Side-chain replacements in a minibinder against an archaeal ferredoxin

The target was ferredoxin from a Candidatus Woesearchaeota archaeon.

Target sequence: MAKYEIEFDQEACIGCGACTSVCEENWEMDDMKAKPKKKIISEKELAKNQQAEEICPVKCITIEKKE

Starting binder sequence: GSESLTFEEVVELLREIFKKMAEKFGVSSEKMEKHGDRMANGYARLMEKNGIPLNADSVEKFVEKHKDPLEKWFKVLANN

Predicted structure:
């Protein structure tokens, strides 16, 4: 099964909560910033995490396929 | 005068703009009450971080510049 790795730039995060609003399964607010619950996700978890990636206004979320 | 806005006035303006934009996508008032304030605060902080003057014209231009991620967000909220 394919695995994916999330890279999150916490310094760039503006704390808007967009990612948590679309993917509560893996994104939560930690004080003024977001953070992912899991850095390594499965293919089944990809779609909602990709929504979080796409809506981030500062593009602080990147998802890369692992080999 | 009224050209310059405080940070809190920018947040309030952004909340109202986002609410109006979200209505076009069918996002409920309840969803915007739940999520809109944090989003507006985030965008206001981004304006300050980028050195953008706090006034109504700059707010409108900044929202237009970021309409693509905002519209994607509204579409997701409308479908949830």
């Amino acid at each position: 099964m394919a695995k994916y790795e999330i890279e999150f730039d916490q310094e760039a995060c503006i704390g808007c909560g967009a990612c948590t609003s679309v993917c509560e399964e893996n994104w939560e607010m930690d004080d003024m910033k977001a953070k992912p619950k899991k850095k390594i996700i499965s293919e089944k978890e990809l779609a909602k995490n990709q929504q979080a990636e796409e809506i981030c206004p500062v593009k602080c979320i990147t998802i890369e396929k692992k080999e | 005068g009224s050209e310059s806005l405080t940070f809190e006035e920018v947040v309030e303006l952004l909340r109202e703009i986002f609410k109006k934009m979200a209505e076009k996508f069918g996002v409920s008032s309840e969803k915007m009450e739940k999520h809109g304030d944090r989003m507006a605060n985030g965008y206001a902080r981004l304006m300050e971080k980028n050195g953008i003057p706090l006034n109504a014209d700059s707010v409108e231009k900044f929202v237009e510049k970021h309409k693509d991620p905002l519209e994607k967000w509204f579409k997701v909220l409308a479908n949830n």

Every structure here, and every gain, loss or lack of change in binding, was computed rather than measured.

The first variant was F62L+W73H, both in the binder's third helix. F62 had no steady target contact, while W73 lay against the target's A18 and I55 and hydrogen-bonded to its S21. Once these replacements were made, the predicted interaction was strengthened, and both were carried forward. H73 kept the A18 contact and the hydrogen bond, and L62 stayed out of the interface. A smaller polar ring may fit more easily here, though L62 could have helped through the binder's own packing.

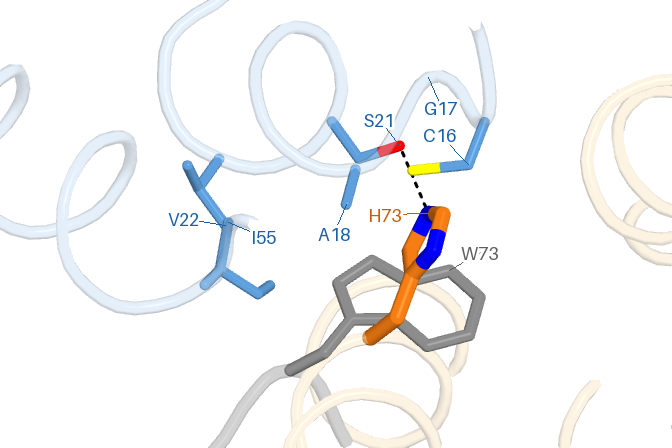
W73H near the target's A18, S21 and I55, with the old side chain gray, the new one orange and target residues blue. These views use one predicted model apiece and draw its polar contacts as dashes; some don't hold up in repeat predictions, and the text doesn't count them.

H73M then replaced that histidine, the partner of the target's A18 and S21. Predicted binding afterward was far weaker than for the best design so far, and the binder could not be placed reliably. Methionine has neither a ring nor a side-chain hydrogen-bond donor, features that tryptophan and histidine share and that this site probably rewards.

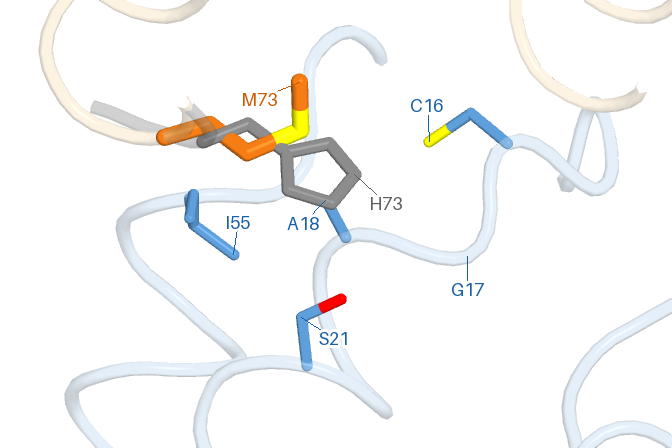
H73M laid onto the earlier design's pose, near the target's A18, S21 and I55.

R38T+M39V+Y43A altered the second helix. R38 had covered the target's G15, C16 and M29, M39 had grazed its C16, and Y43 had met its I14 and P57. When introduced into this binder, the replacements greatly impaired modelled binding. No dependable complex emerged. Shortening all three side chains probably removed too much contact surface.

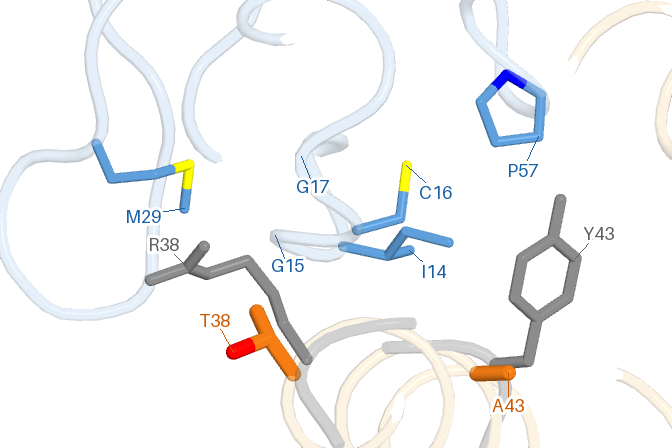
R38T and Y43A on the earlier design's pose, with the target's I14, C16, M29 and P57.

L77V changed a third-helix leucine that only brushed the target's S21. Next to the best design so far, this variant was predicted to bind far worse, and its placement was uncertain. So light a contact hardly explains the loss. Valine branches close to the backbone and suits helices less well, so it may have unsettled the helix end.

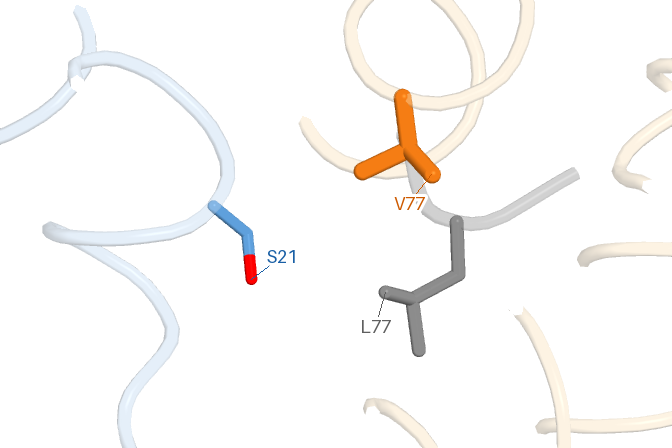
L77V beside the target's S21.

In K49Q+V76L+N80Q, the old K49 had hydrogen-bonded to the backbone of the target's E11 but sat near its positive K33. V76 had touched the target's S21 and V22, and N80 had bonded to the S21 backbone. The combination may render the binder more potent, according to the prediction, and it became the best design so far. Q49 grazed the target's I14, L76 met its V22 and Q51, and Q80 kept the backbone bond. Relief of charge repulsion and leucine's longer reach are both plausible contributors.

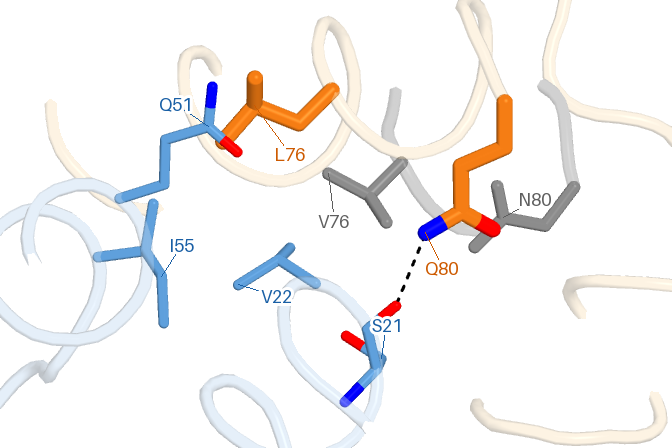
V76L and N80Q with the target's S21, V22 and Q51.

G42N+R45L+K72E came next. G42 had lain lightly against the target's I14 and C16, R45 had bonded to its I14 backbone and touched its M32, and K72 had skimmed its E54 and I55. The computed verdict was a probable large impairment, with no trustworthy bound arrangement. Crowding at position 42, loss of arginine's hydrogen bond or repulsion between the new glutamate and E54 could each be responsible.

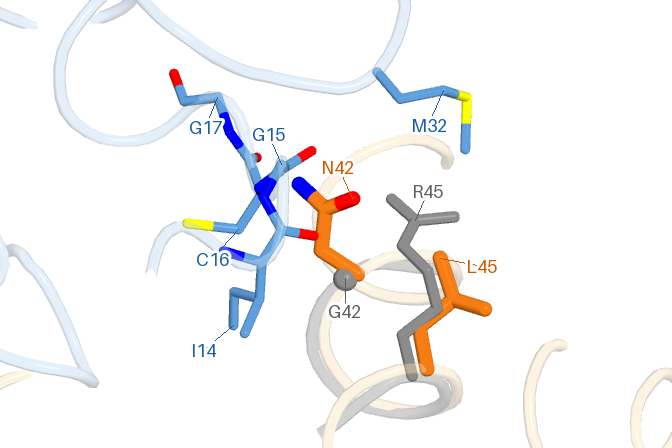
G42N and R45L on the earlier design's pose, near the target's I14, C16 and M32.

H66M+L77F changed two third-helix residues, H66 resting on the target's P57 and L77 just reaching its S21. With both in place, the predicted interaction was severely undermined. M66 still met P57 and F77 pressed against S21, while the binder's H35 lost its own S21 contact. The bulky ring may have displaced H35, but the contacts explain little of so large a drop.

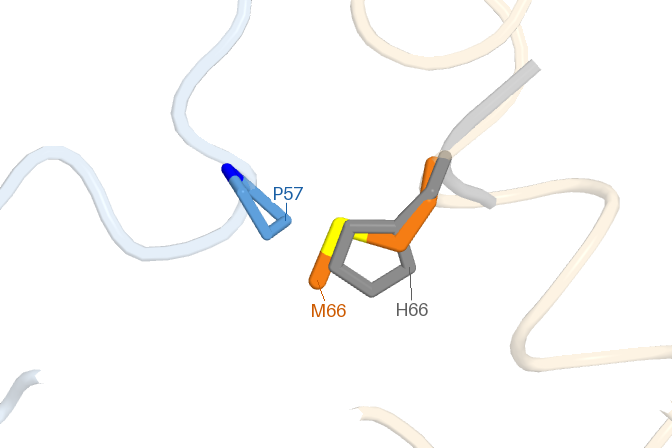
H66M beside the target's P57.

R38M+H73Y replaced the arginine lying over the target's C16, G17 and M29 and the histidine engaging its A18, S21 and I55. Binding afterward was computed to be much weaker. Yet M38 kept the same partners, and Y73 kept the hydrogen bond while also reaching the target's V22. The binder's L46 lost the target's V58, hinting that tyrosine's projecting hydroxyl shifted how the binder sat. Added contacts need not mean a better fit.

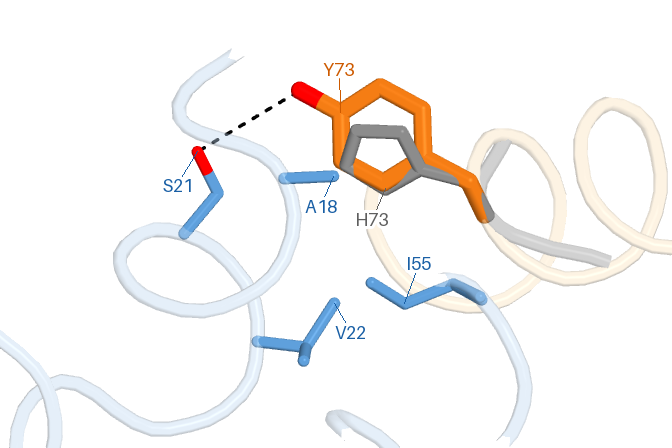
H73Y among the target's A18, S21, V22 and I55.

Before L46M+H66M+H73N, L46 had rested on the target's I14 and V58, H66 on its P57, and H73 on its A18 and I55 with a bond to its S21. Introducing the three sharply impaired predicted binding and left the complex poorly defined. Asparagine can form hydrogen bonds but offers less packing surface than a ring, and two flexible methionines may have loosened the fit further.

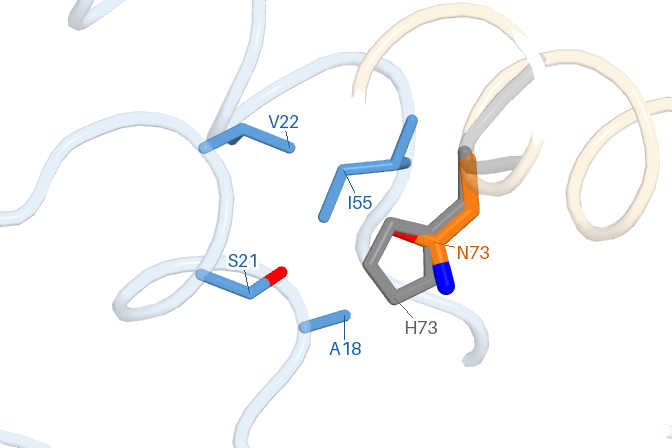
H73N on the earlier design's pose, with the target's A18, S21 and I55.

P69T replaced a third-helix proline that touched the target's I55. Compared with the best design so far, this variant was expected to bind better, and it was carried forward. T69 touched the same residue, so the contacts do not explain the gain. Threonine restores the backbone hydrogen-bond donor that proline lacks, which may have made the helix more regular.

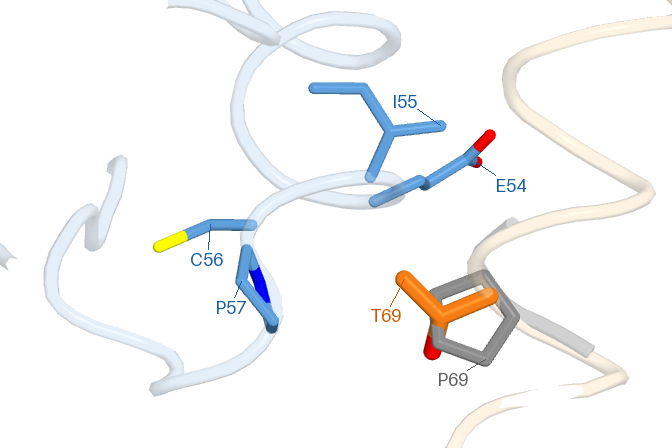
P69T near the target's E54, I55 and P57.

R38M+N41R involved R38, still over the target's C16, G17 and M29, and N41, which had no lasting target contact. By prediction, the pair may leave the binder about equally potent, and it was not adopted. M38 retained arginine's partners, while R41 found none. A long side chain therefore seemed to matter more than charge at position 38, which points to H73Y as the likelier cause of the earlier R38M+H73Y loss.

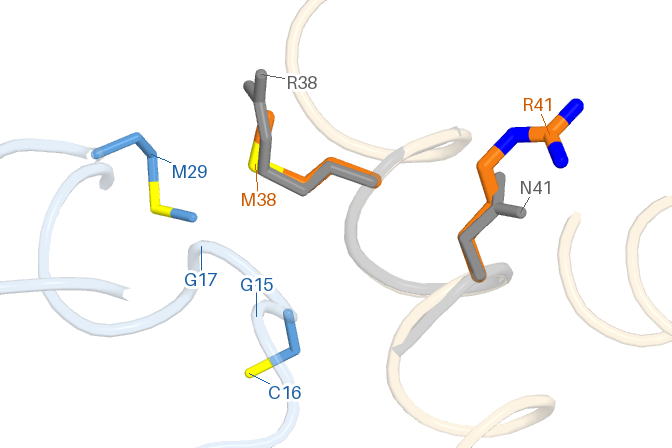
R38M and N41R with the target's C16, G17 and M29.

R38V+G42M+R45F changed the same arginine, the glycine skimming the target's I14, G15 and C16, and the arginine bonded to its I14 and G15 backbone. The modelled effect was a probable severe impairment, without a reliable placement. Phenylalanine cannot supply those hydrogen bonds, valine has little reach, and methionine probably needed room that the close approach to the target's loop did not allow.

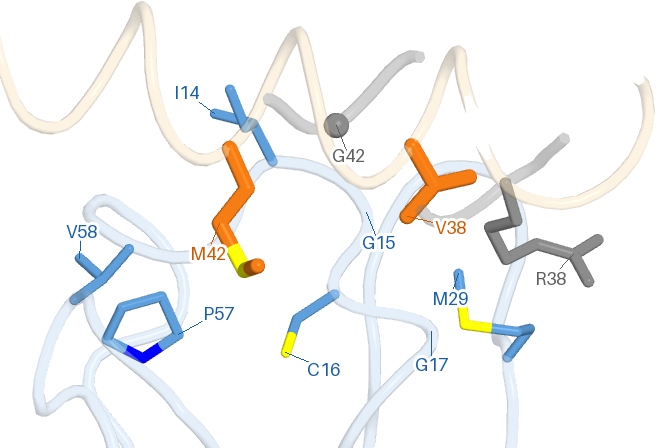
G42M and R38V on the earlier design's pose, near the target's I14, G15, C16 and M29.

In K34Q+L77Q, the original K34 had formed a salt bridge with the target's E24, and L77 had leaned on its S21. Once both became glutamine, the computed interaction was greatly undermined. Q34 made no steady contact and Q77 scarcely reached S21. The lost charge pair may have mattered, as may leucine's nonpolar shape, since every variant altering L77 fared badly.

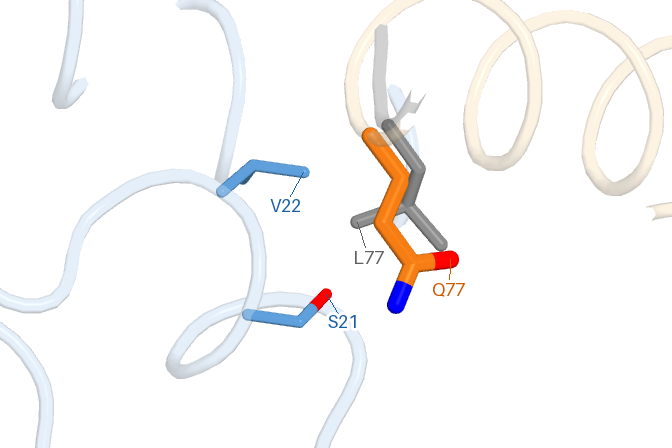
L77Q near the target's S21 and V22.

H35P+R38N+K72Y replaced residues that had respectively touched the target's S21, covered its C16, G17 and M29, and brushed its E54 and I55. Predicted binding after the change was far weaker. P35 still met S21, and Y72 gained firmer contacts and a hydrogen bond to E54, but N38 only skimmed the target. Thinner packing there, or a proline distorting the second helix, may have outweighed anything tyrosine added.

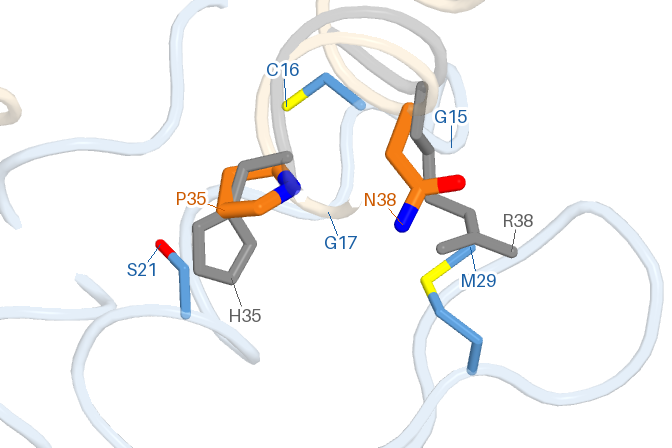
R38N and H35P with the target's C16, G17, S21 and M29.

M39L altered a residue whose backbone hydrogen-bonded to that of the target's C16. In this binder it had essentially no effect on predicted binding, and methionine was retained. L39 kept the bond and added packing against C16. An interaction made through the backbone can presumably survive an exchange between similar helix-friendly side chains.

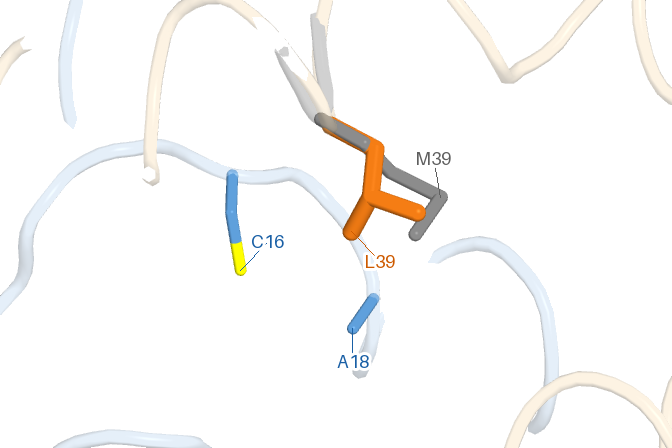
M39L near the target's C16 and A18.

K34R+L46A+Q49Y changed the lysine paired with the target's E24, the leucine on its I14 and V58, and the glutamine at the edge of its I14. Beside the best design so far, this variant was modelled as binding much worse, and no clear binding geometry was found. Alanine probably left the hydrophobic patch uncovered, although the other replacements may have contributed.

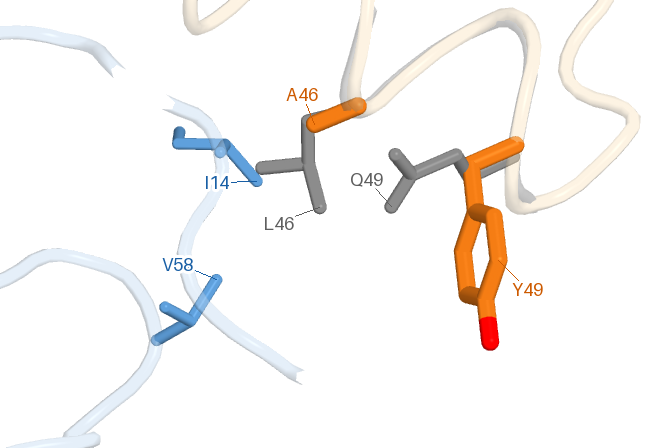
L46A and Q49Y on the earlier design's pose, with the target's I14 and V58.

R38L+L46K+H73L spanned the interface. R38 had met the target's C16, G17 and M29, L46 its I14 and V58, and H73 its A18, S21 and I55. The prediction suggested that this set may make the binder far less potent, and it gave no credible complex. Lysine put a charge against a nonpolar patch, and L73 could not bond to S21, both likely costs.

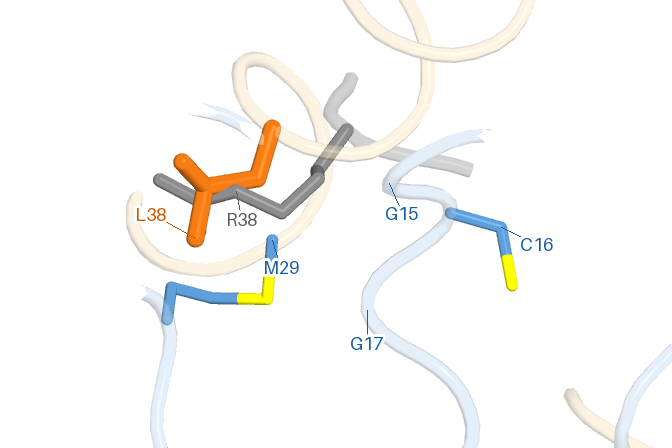
R38L near the target's C16, G17 and M29.

R38K+K72S+L76F again replaced the arginine over the target's C16, G17 and M29, along with K72, close to its E54 and I55, and L76, against its V22 and Q51. A large impairment was the probable result, as computed. K38 held only M29, and S72 just reached I55. F76 traded Q51 for the target's S21, which the binder's L77 no longer touched. Lysine may have covered the loop poorly, and phenylalanine may have crowded its neighbor.

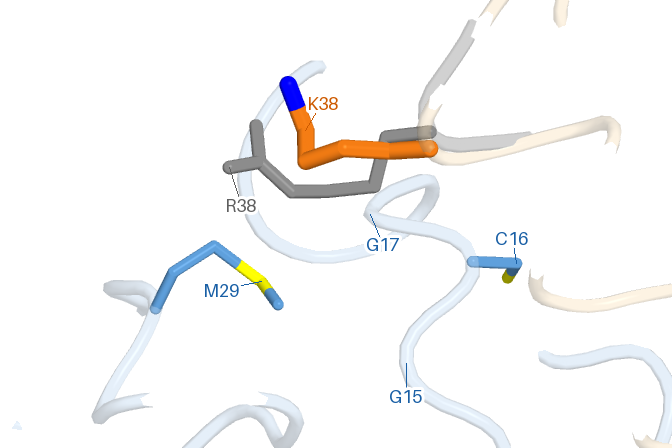
R38K with the target's C16, G17 and M29.

D37P+M39L changed an aspartate without steady target contact and the methionine bonded through its backbone to the target's C16. With these replacements made, the predicted interaction was roughly preserved, and neither was kept. P37 stayed out of the interface, L39 kept the bond and touched C16, and the binder's R45 lost its bond to the target's G15. The contacts do not show why the helix tolerated proline here.

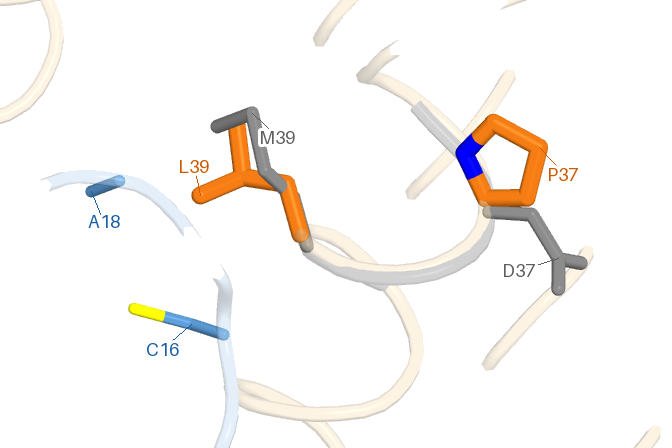
M39L and D37P with the target's C16 and A18.

The best design overall carried K49Q+F62L+P69T+W73H+V76L+N80Q. It was predicted to bind far better than the starting binder, with a confidently modelled interface.

Final binder sequence: GSESLTFEEVVELLREIFKKMAEKFGVSSEKMEKHGDRMANGYARLMEQNGIPLNADSVEKLVEKHKDTLEKHFKLLANQ

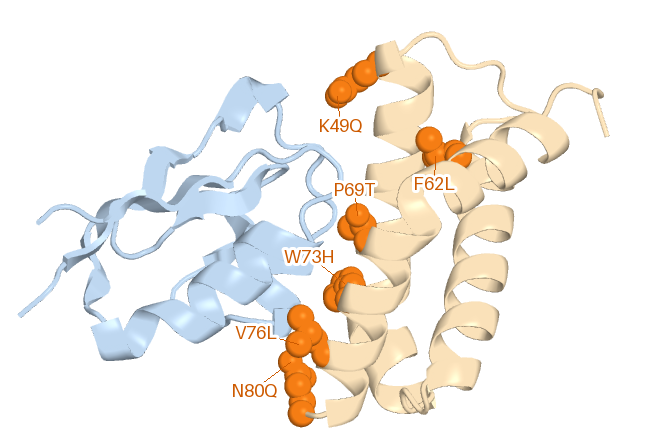
The final complex, with the target pale blue, the binder pale orange and side chains that differ from the start as orange spheres.

The predictions favor a binder whose second helix lies close along the target's loop from I14 to G17. That helix appears to need a long side chain at 38 (arginine or perhaps methionine), glycine at 42, a hydrogen-bond donor such as arginine at 45, and leucine at 46 for the target's I14 and V58. The binder's K34, H35 and Y43 add support at the target's E24, S21 and P57, while position 39 accepts methionine or leucine. Most of these preferences are inferred from combined replacements.

On the third helix, the predictions favor histidine at 73, packing against the target's A18 and I55 while bonding to its S21, with threonine rather than proline at 69 and leucines at 76 and 77. The binder's H66 and Q80 flank these, meeting the target's P57 and S21 backbone. The predictions argue against shortening the main packing residues, removing the donors at 45 and 73, replacing L77, burying a charge at 46, or adding bulk simply to gain contacts.